The binder, an antibody Fv, covered a surface of bacterial ferrous iron transport protein A formed by short helical stretches, neighbouring loops and part of a strand. Several arginines lay on this surface, alongside glutamines, glycines and a few leucines.

Target sequence: MLRPLSDLKSGERGIVRELQGGRRLAARLAGLGLTPGALVGVVHNYGRGPLTVAVLHTRVALGLGQAARVLVETTEAER

Starting design: VH: QVQLQQPGAELVKPGASVKLSCKASGYIFTNYFMHWVKQRPGHGLEWIGEIDLEDDDTNYNEKIQKKATLTADKSSSTAFMQLSSLTSEDSAVYYCAREASGGALAVWGAGTTVTVSS VL: DILLTQSPAILSVSPGERVSFSCRASQSVSSSLHWYQQRTNGSPRLLIKYASSLESGIPSRFSGSGSGTDFTLSINSVESEDIANYYCQQSKSGTLTFGSGTKLEIK

A model of the two together, with the target as the first chain:
Amino acid sequence: MLRPLSDLKSGERGIVRELQGGRRLAARLAGLGLTPGALVGVVHNYGRGPLTVAVLHTRVALGLGQAARVLVETTEAER
Amino acid sequence: QVQLQQPGAELVKPGASVKLSCKASGYIFTNYFMHWVKQRPGHGLEWIGEIDLEDDDTNYNEKIQKKATLTADKSSSTAFMQLSSLTSEDSAVYYCAREASGGALAVWGAGTTVTVSS
Amino acid sequence: DILLTQSPAILSVSPGERVSFSCRASQSVSSSLHWYQQRTNGSPRLLIKYASSLESGIPSRFSGSGSGTDFTLSINSVESEDIANYYCQQSKSGTLTFGSGTKLEIK
Repeated sequence: MLRPLSDLKSGERGIVRELQGGRRLAARLAGLGLTPGALVGVVHNYGRGPLTVAVLHTRVALGLGQAARVLVETTEAER
Repeated sequence: QVQLQQPGAELVKPGASVKLSCKASGYIFTNYFMHWVKQRPGHGLEWIGEIDLEDDDTNYNEKIQKKATLTADKSSSTAFMQLSSLTSEDSAVYYCAREASGGALAVWGAGTTVTVSS
Repeated sequence: DILLTQSPAILSVSPGERVSFSCRASQSVSSSLHWYQQRTNGSPRLLIKYASSLESGIPSRFSGSGSGTDFTLSINSVESEDIANYYCQQSKSGTLTFGSGTKLEIK
């Protein structure tokens, strides 16, 4: 199930599948390690200000609009 | 409540420039990209471009002659679009729109009607 | 640029009927396809995001389906307030594009 990274809650993880948006933003996101196949985890998403994610064993702050250009594949939530 | 406030109308002369405003309220202005969309009478919707309000990076529709420059004033939570060298083909309604997620445009202004006339 | 073709240009139906709107993309947009309603003299209103996700506050009679290049918006029982133009829009590419729209008329 593909979702924008900005829609993931704190503690959720996904696999990056696609970068969207303009070429400059997509290249910048890829340079941060947000490339297809990468595992990304949301450390903090309070819906206010930047989203903090873990990728490539480091933490990166992303604006919510920037994170929305990163489509991730998540597993369905446990019931 | 989330709102985008645009002036209703602008009357301008051919060859002039106009700067359209879009005042945002009810959310953190820099959290979302702002988009601008043109609609001429009898035509559909045409995407002009977007601005990342975090760093002011812009992305424009390359298929359209460069008429627009997107800027913002973060202290007033206001996005701007300047249209230059206006002709009658620029007469249209211009909307600002905020993303919901990933390029889905959930919040729209009421639009500014620009009329270019001699 | 990804071209979105909407057909037909006009749909005319009776109240209570089911109606479907078609949007075809010139290349795959995966599920990055969104639907809007625009009433006369109104702003566009987001109905469906990501092909099938109903936007908050939109009546459940609206639904969306499809992926890749072929997408459908459906109203399962048309009401008079649904008279409007309907547009699809893709966000797969860095340049957003809209379809040409389909006008819904009620007999």

Binder residues are marked VH or VL and numbered sequentially along each chain, and residues without a chain label belong to the target. In each round, a script introduced mutations into the incumbent, the best design up to that point. All structures and outcomes were computed, with each effect read from a model's rating of the interface, and none was confirmed by experiment.

Round 1 tested VH F33→I in CDR-H1, where the phenylalanine lay against target L25, G65, Q66 and R69. The variant ranked far lower, and the model could not place it reliably on the target. A flat aromatic ring can span several residues at once, and the smaller, branched isoleucine probably could not cover the same patch.

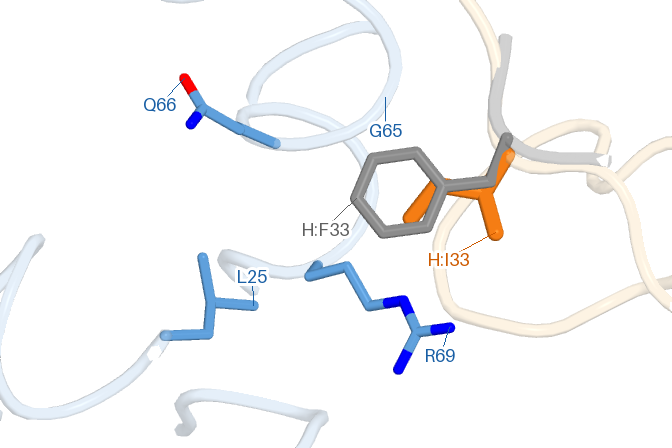
VH F33→I with target L25, G65, Q66 and R69, showing the old side chain in gray, the new one in orange and the target residues in blue. Each close-up shows one of several predicted models, with close polar atoms joined by dashes; only those that persist from model to model count as bonds in the text.

Round 2 combined VH F33→I/S101→L, changing the same phenylalanine and a CDR-H3 serine that only grazed target P4 and D7. The pair was far inferior by the score, again without a dependable binding geometry. Since the isoleucine had done this alone, the result said little about the leucine.

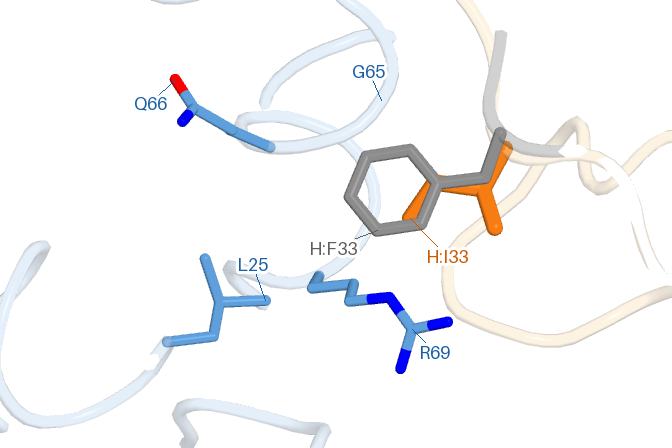
VH F33→I with target L25, G65, Q66 and R69.

In round 3, VH D52→N replaced a CDR-H2 aspartate that was hydrogen bonded to target Q66. The mutation was predicted to be very harmful, and the modelled complex was too uncertain to read contacts from. Asparagine has nearly the shape of aspartate, so the likely cause was the loss of charge or the exchange of an acceptor oxygen for a donor group.

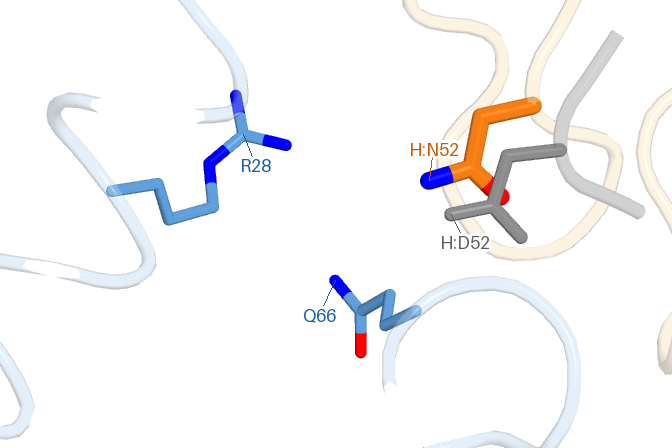
VH D52→N with target R28 and Q66.

Round 4 introduced VH N31→D in CDR-H1. The asparagine rested against target L64 and formed a backbone-to-backbone hydrogen bond with G65. This variant was predicted to bind better and became the incumbent. The aspartate kept both interactions, touched R48 and added a hydrogen bond to the backbone of G49. A short carboxylate plausibly suited a loop offering a backbone donor next to a positive side chain.

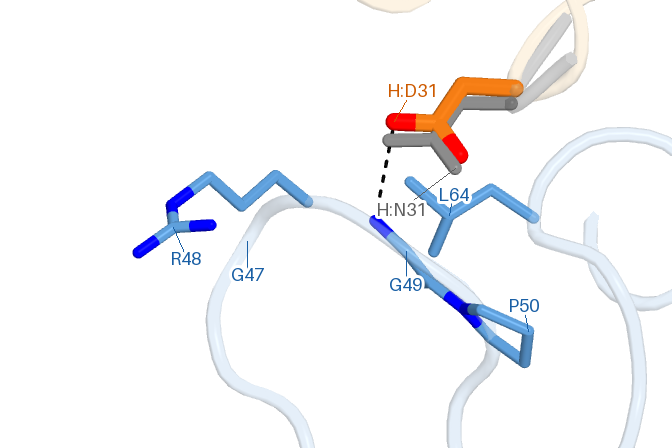
VH N31→D with target G47, R48, G49, P50 and L64.

Round 5 tested VL S91→K at a CDR-L3 serine in marginal contact with target Q20. It ranked far lower. The new residue made a backbone hydrogen bond to Q20 but placed its positive charge near R69, and repulsion there was a likely cause. Although VH E54 gained contact with Q66, the salt bridge from VL K92 to E18 disappeared, as did the contacts of VH D31 with R48 and VH F33 with Q66.

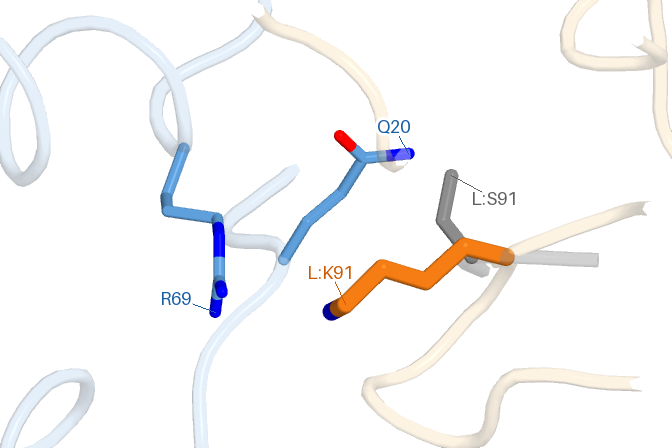
VL S91→K with target Q20 and R69.

Round 6 paired VH S101→T with VL S30→N. The VH serine brushed target P4, D7 and A68, and the VL serine, in CDR-L1, brushed L2 and E18. The double mutant was superior by the score, and both mutations were carried forward. The asparagine formed a hydrogen bond to E18, the threonine remained in loose contact, and VL Y50 no longer rested on P4. The new bond offered a plausible explanation, but neither mutation was tested alone.

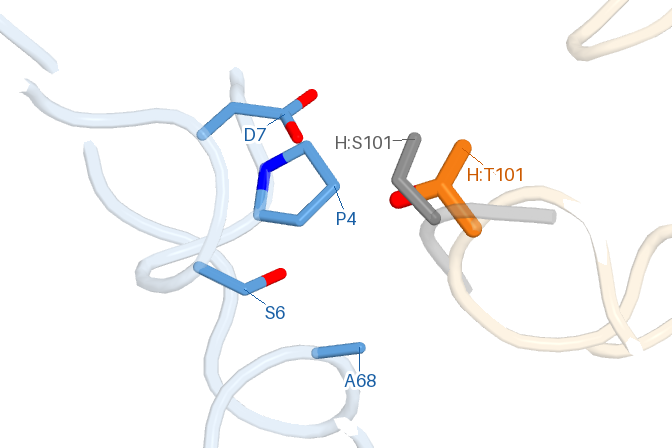
VH S101→T with target P4, S6, D7 and A68.

Round 7 made VH D31→T/D57→G. The first aspartate was bonded to the backbone of target G49 and G65 and touched L64, while the second, in CDR-H2, formed a salt bridge with R24. The variant was predicted to bind worse. The threonine retained only the L64 contact, the glycine scarcely reached R24, and the backbone hydrogen bond from VH T58 to R24 was lost, although VL Y50 returned to P4. Either mutation could have been responsible.

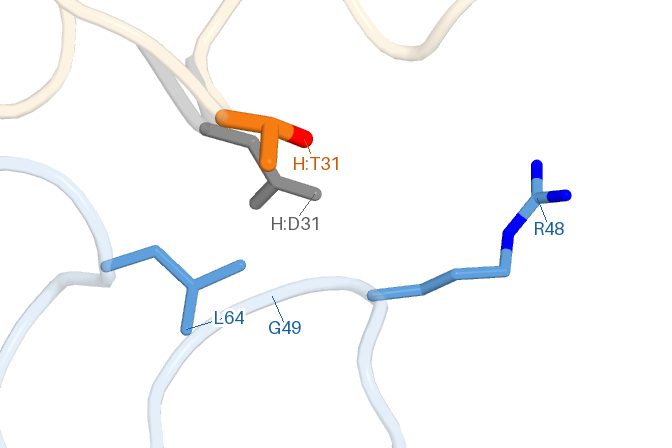
VH D31→T with target R48, G49 and L64.

Round 8 applied VH D52→N to the updated incumbent, in which the aspartate still bonded to target Q66. The mutant was inferior by the score. This time its contacts could be read: the asparagine only skimmed Q66, while VL Y50 regained P4. The missing hydrogen bond suggested that the amide was a poor substitute for the carboxylate.

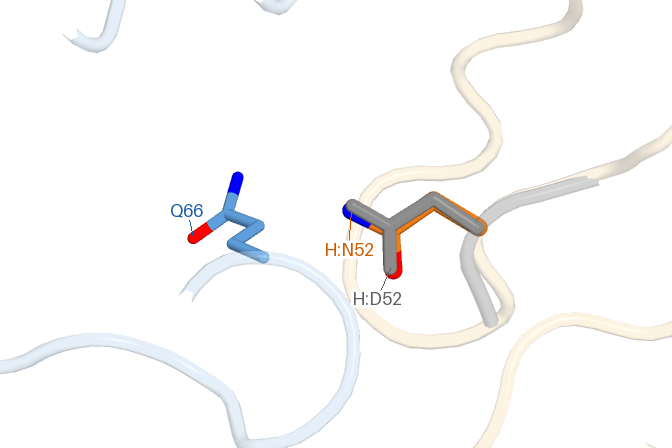
VH D52→N with target Q66.

In round 9, VH E99→Y replaced a CDR-H3 glutamate that formed a salt bridge with target R69. The design ranked far lower. The tyrosine lay against G65 and A68 and made a hydrogen bond to the G65 backbone, but the salt bridge was gone and VH F33 lost contact with R69. The added contacts apparently could not compensate for the weakened hold on this arginine.

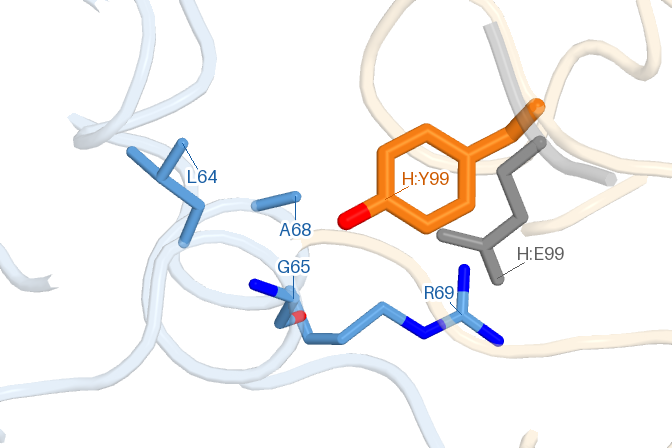
VH E99→Y with target L64, G65, A68 and R69.

Round 10 reversed a charge with VH D57→R, at the aspartate paired with target R24. This was predicted to be very harmful. The new arginine lay against R28, bringing like charges together. VH F33 lost L25 and VH N59 lost G22, while CDR-H3 gained contacts with P4, A68 and R69. Trading a salt bridge for repulsion probably outweighed those gains.

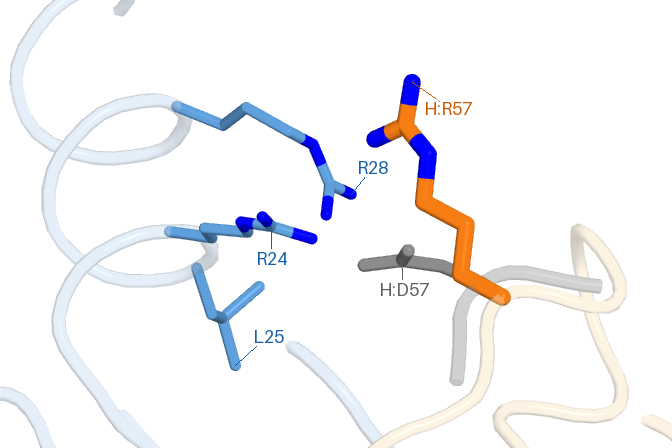
VH D57→R with target R24, L25 and R28.

Round 11 combined VH F33→S with VL K92→T. The phenylalanine covered target L25, G65, Q66 and R69, and the CDR-L3 lysine lay against E18 in a salt bridge. The variant was far inferior by the score and could not be positioned with confidence. Removing the ring might have been enough, as in round 1, but the effect of removing the lysine could not be separated.

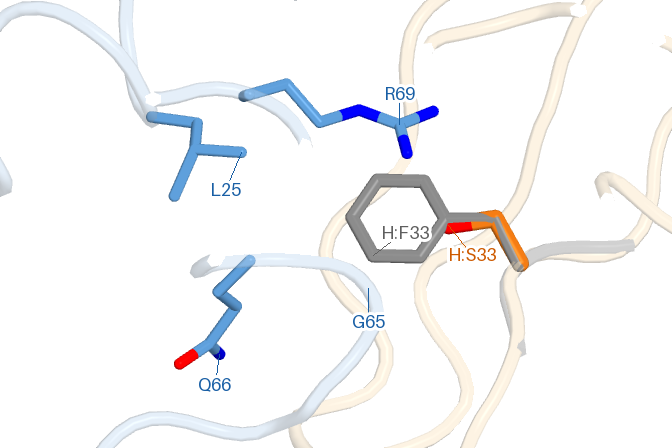
VH F33→S, overlaid on the incumbent's pose, with target L25, G65, Q66 and R69.

Round 12 shortened a CDR-H1 side chain with VH I28→V, where the isoleucine leaned on target R48. The mutation was predicted to be harmless, ranking about level with the incumbent, which was retained. The valine made only faint contact with R48, suggesting that close packing here contributed little.

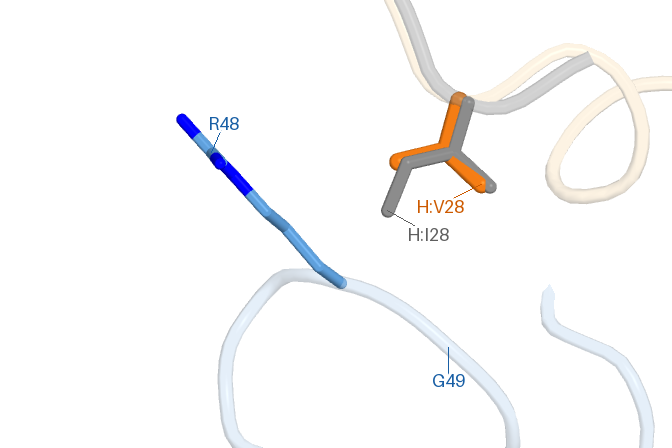
VH I28→V with target R48 and G49.

Round 13 tested VL S32→R in CDR-L1, at a serine hydrogen bonded to target Q20. The variant was predicted to bind much worse. The arginine formed a salt bridge with E18 and reached L71, and new contacts appeared between VH E54 and G63 and between the VL S91 backbone and Q20. However, the serine's bond was lost, along with the contacts of VH T58 with R24 and VH N59 with G22. The long side chain may have shifted the Fv on the target.

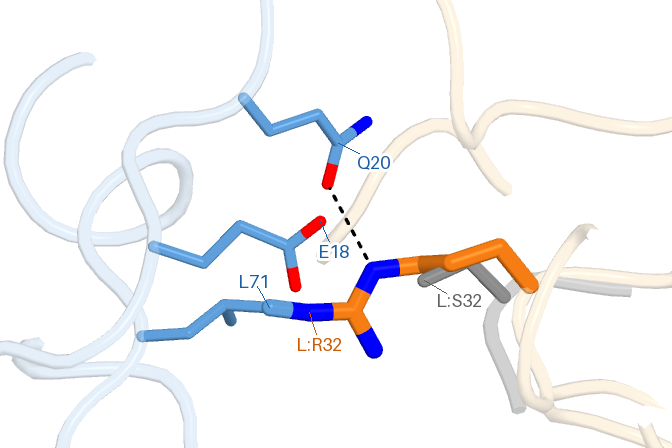
VL S32→R with target E18, Q20 and L71.

Round 14 introduced VH T101→L, where the threonine lightly touched target P4, S6, D7 and A68. The leucine variant ranked higher and became the incumbent. Its longer nonpolar side chain settled against L64, so the gain probably came from hydrophobic packing. This also suggested that the same leucine had not been the cause of the result in round 2.

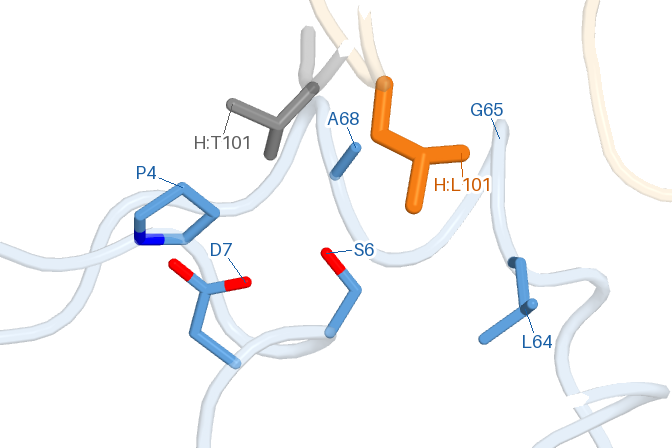
VH T101→L with target P4, S6, D7, L64, G65 and A68.

Round 15 returned to VH D52→N, again at the aspartate bonded to target Q66, now with VH L101 present. The mutant ranked far lower. The asparagine made little contact with Q66, and nearby VH D55 lost its own hydrogen bond to that residue. The aspartate thus appeared to support a small polar network around the glutamine.

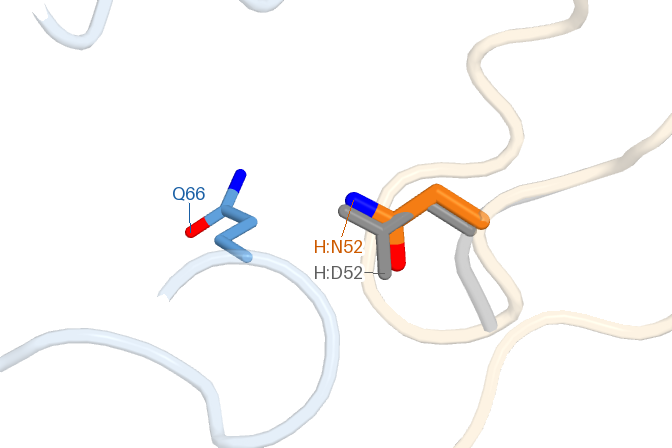
VH D52→N with target Q66.

In round 16, VL S32→W put an aromatic side chain in place of the serine bonded to target Q20. The result was far inferior by the score. The tryptophan spread over E18, Q20 and L71 and made a hydrogen bond to E18, but the bond to Q20 was absent and VH N59 again lost G22. As with arginine, a bulky residue seemed to gain local contacts at the expense of the wider fit.

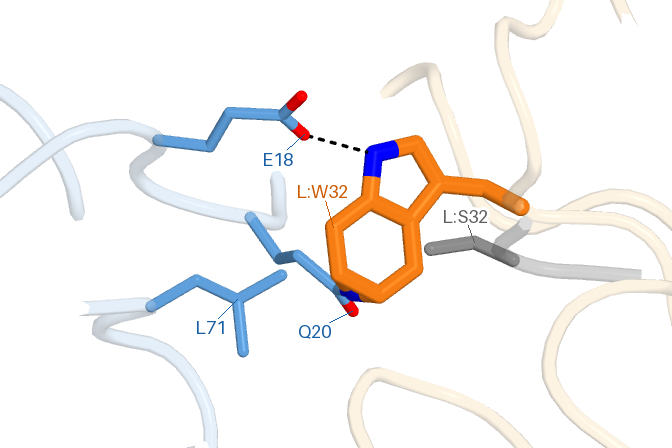
VL S32→W with target E18, Q20 and L71.

Round 17 made VH D31→Q/E99→N, changing the aspartate that engaged target G49, L64 and G65 and the glutamate paired with R69. The combination was predicted to be very harmful, and no trustworthy arrangement of the complex emerged. The loss of two negative charges facing an arginine-rich surface was a plausible reason, though their shares could not be assigned.

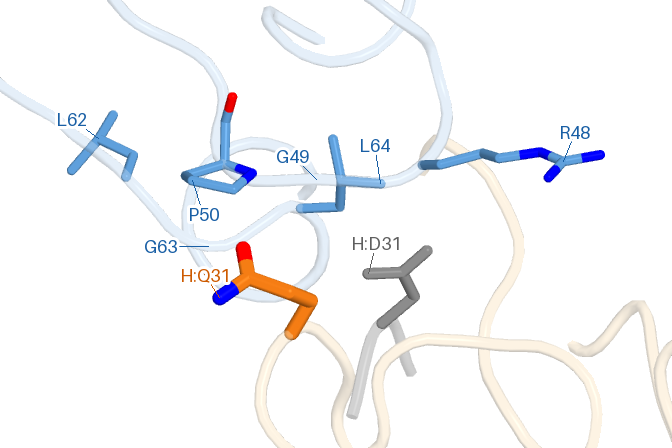
VH D31→Q with target R48, G49, P50, L62, G63 and L64.

Round 18 tested VH L101→G, removing the side chain that rested on target L64. The variant was predicted to bind much worse. The glycine only grazed P4 and A68. VL Y50 regained P4, but the bonds from VH T58 to R24 and from VL K92 to E18 were lost. The result supported a role for nonpolar packing, and added loop flexibility may also have contributed.

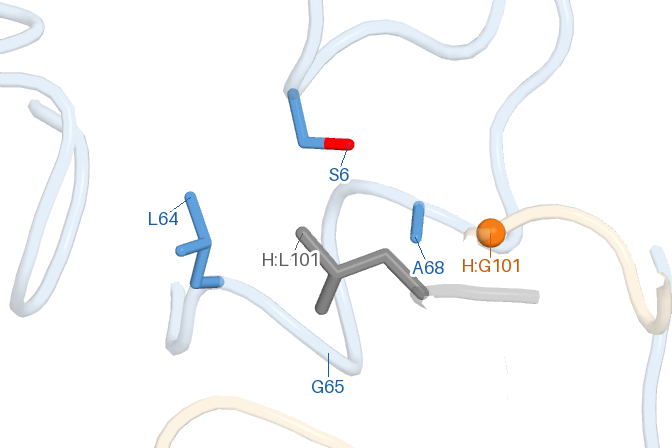
VH L101→G with target S6, L64, G65 and A68.

The best design overall was that of round 14, carrying VH N31→D/S101→L and VL S30→N. It ranked far higher than the starting design, and its interface was predicted with confidence.

Final design: VH: QVQLQQPGAELVKPGASVKLSCKASGYIFTDYFMHWVKQRPGHGLEWIGEIDLEDDDTNYNEKIQKKATLTADKSSSTAFMQLSSLTSEDSAVYYCAREALGGALAVWGAGTTVTVSS VL: DILLTQSPAILSVSPGERVSFSCRASQSVNSSLHWYQQRTNGSPRLLIKYASSLESGIPSRFSGSGSGTDFTLSINSVESEDIANYYCQQSKSGTLTFGSGTKLEIK

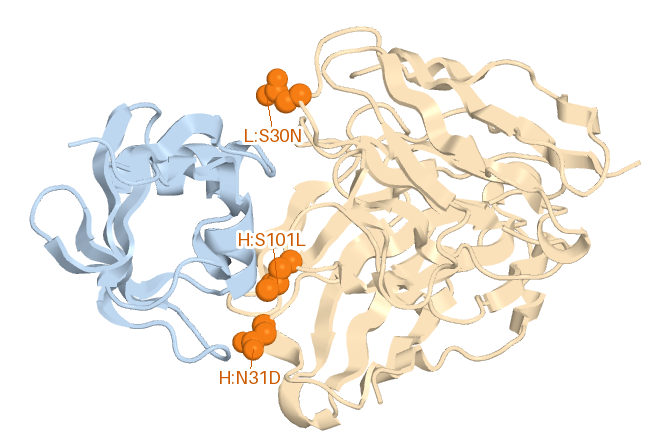
The whole final complex, with the target in pale blue, the binder in pale orange and the side chains that differ from the start as orange spheres.

Taken together, the predictions favored an aromatic ring at VH 33, spanning target L25, G65, Q66 and R69, and a leucine at VH 101 against L64. Around these they favored acidic side chains: VH D31 at the G49 backbone, VH D52 at Q66, VH D57 at R24 and VH E99 at R69. VH E50 and E62 also paired with R69 and R23 in the final model but were never varied. On the VL side, the preferred design had a small serine at position 32 bonded to Q20, with VL N30 and K92 engaging E18, although neither of those two was tested in isolation. VH 28 tolerated a slightly smaller side chain.

The predictions disfavored shrinking VH F33 or L101, neutralizing the interface carboxylates, even with a similarly shaped amide at VH 52, placing positive charge near target R28 or R69, and adding bulk at VL 32. New contacts tended to rank well only when the existing charge pairs and hydrogen bonds survived.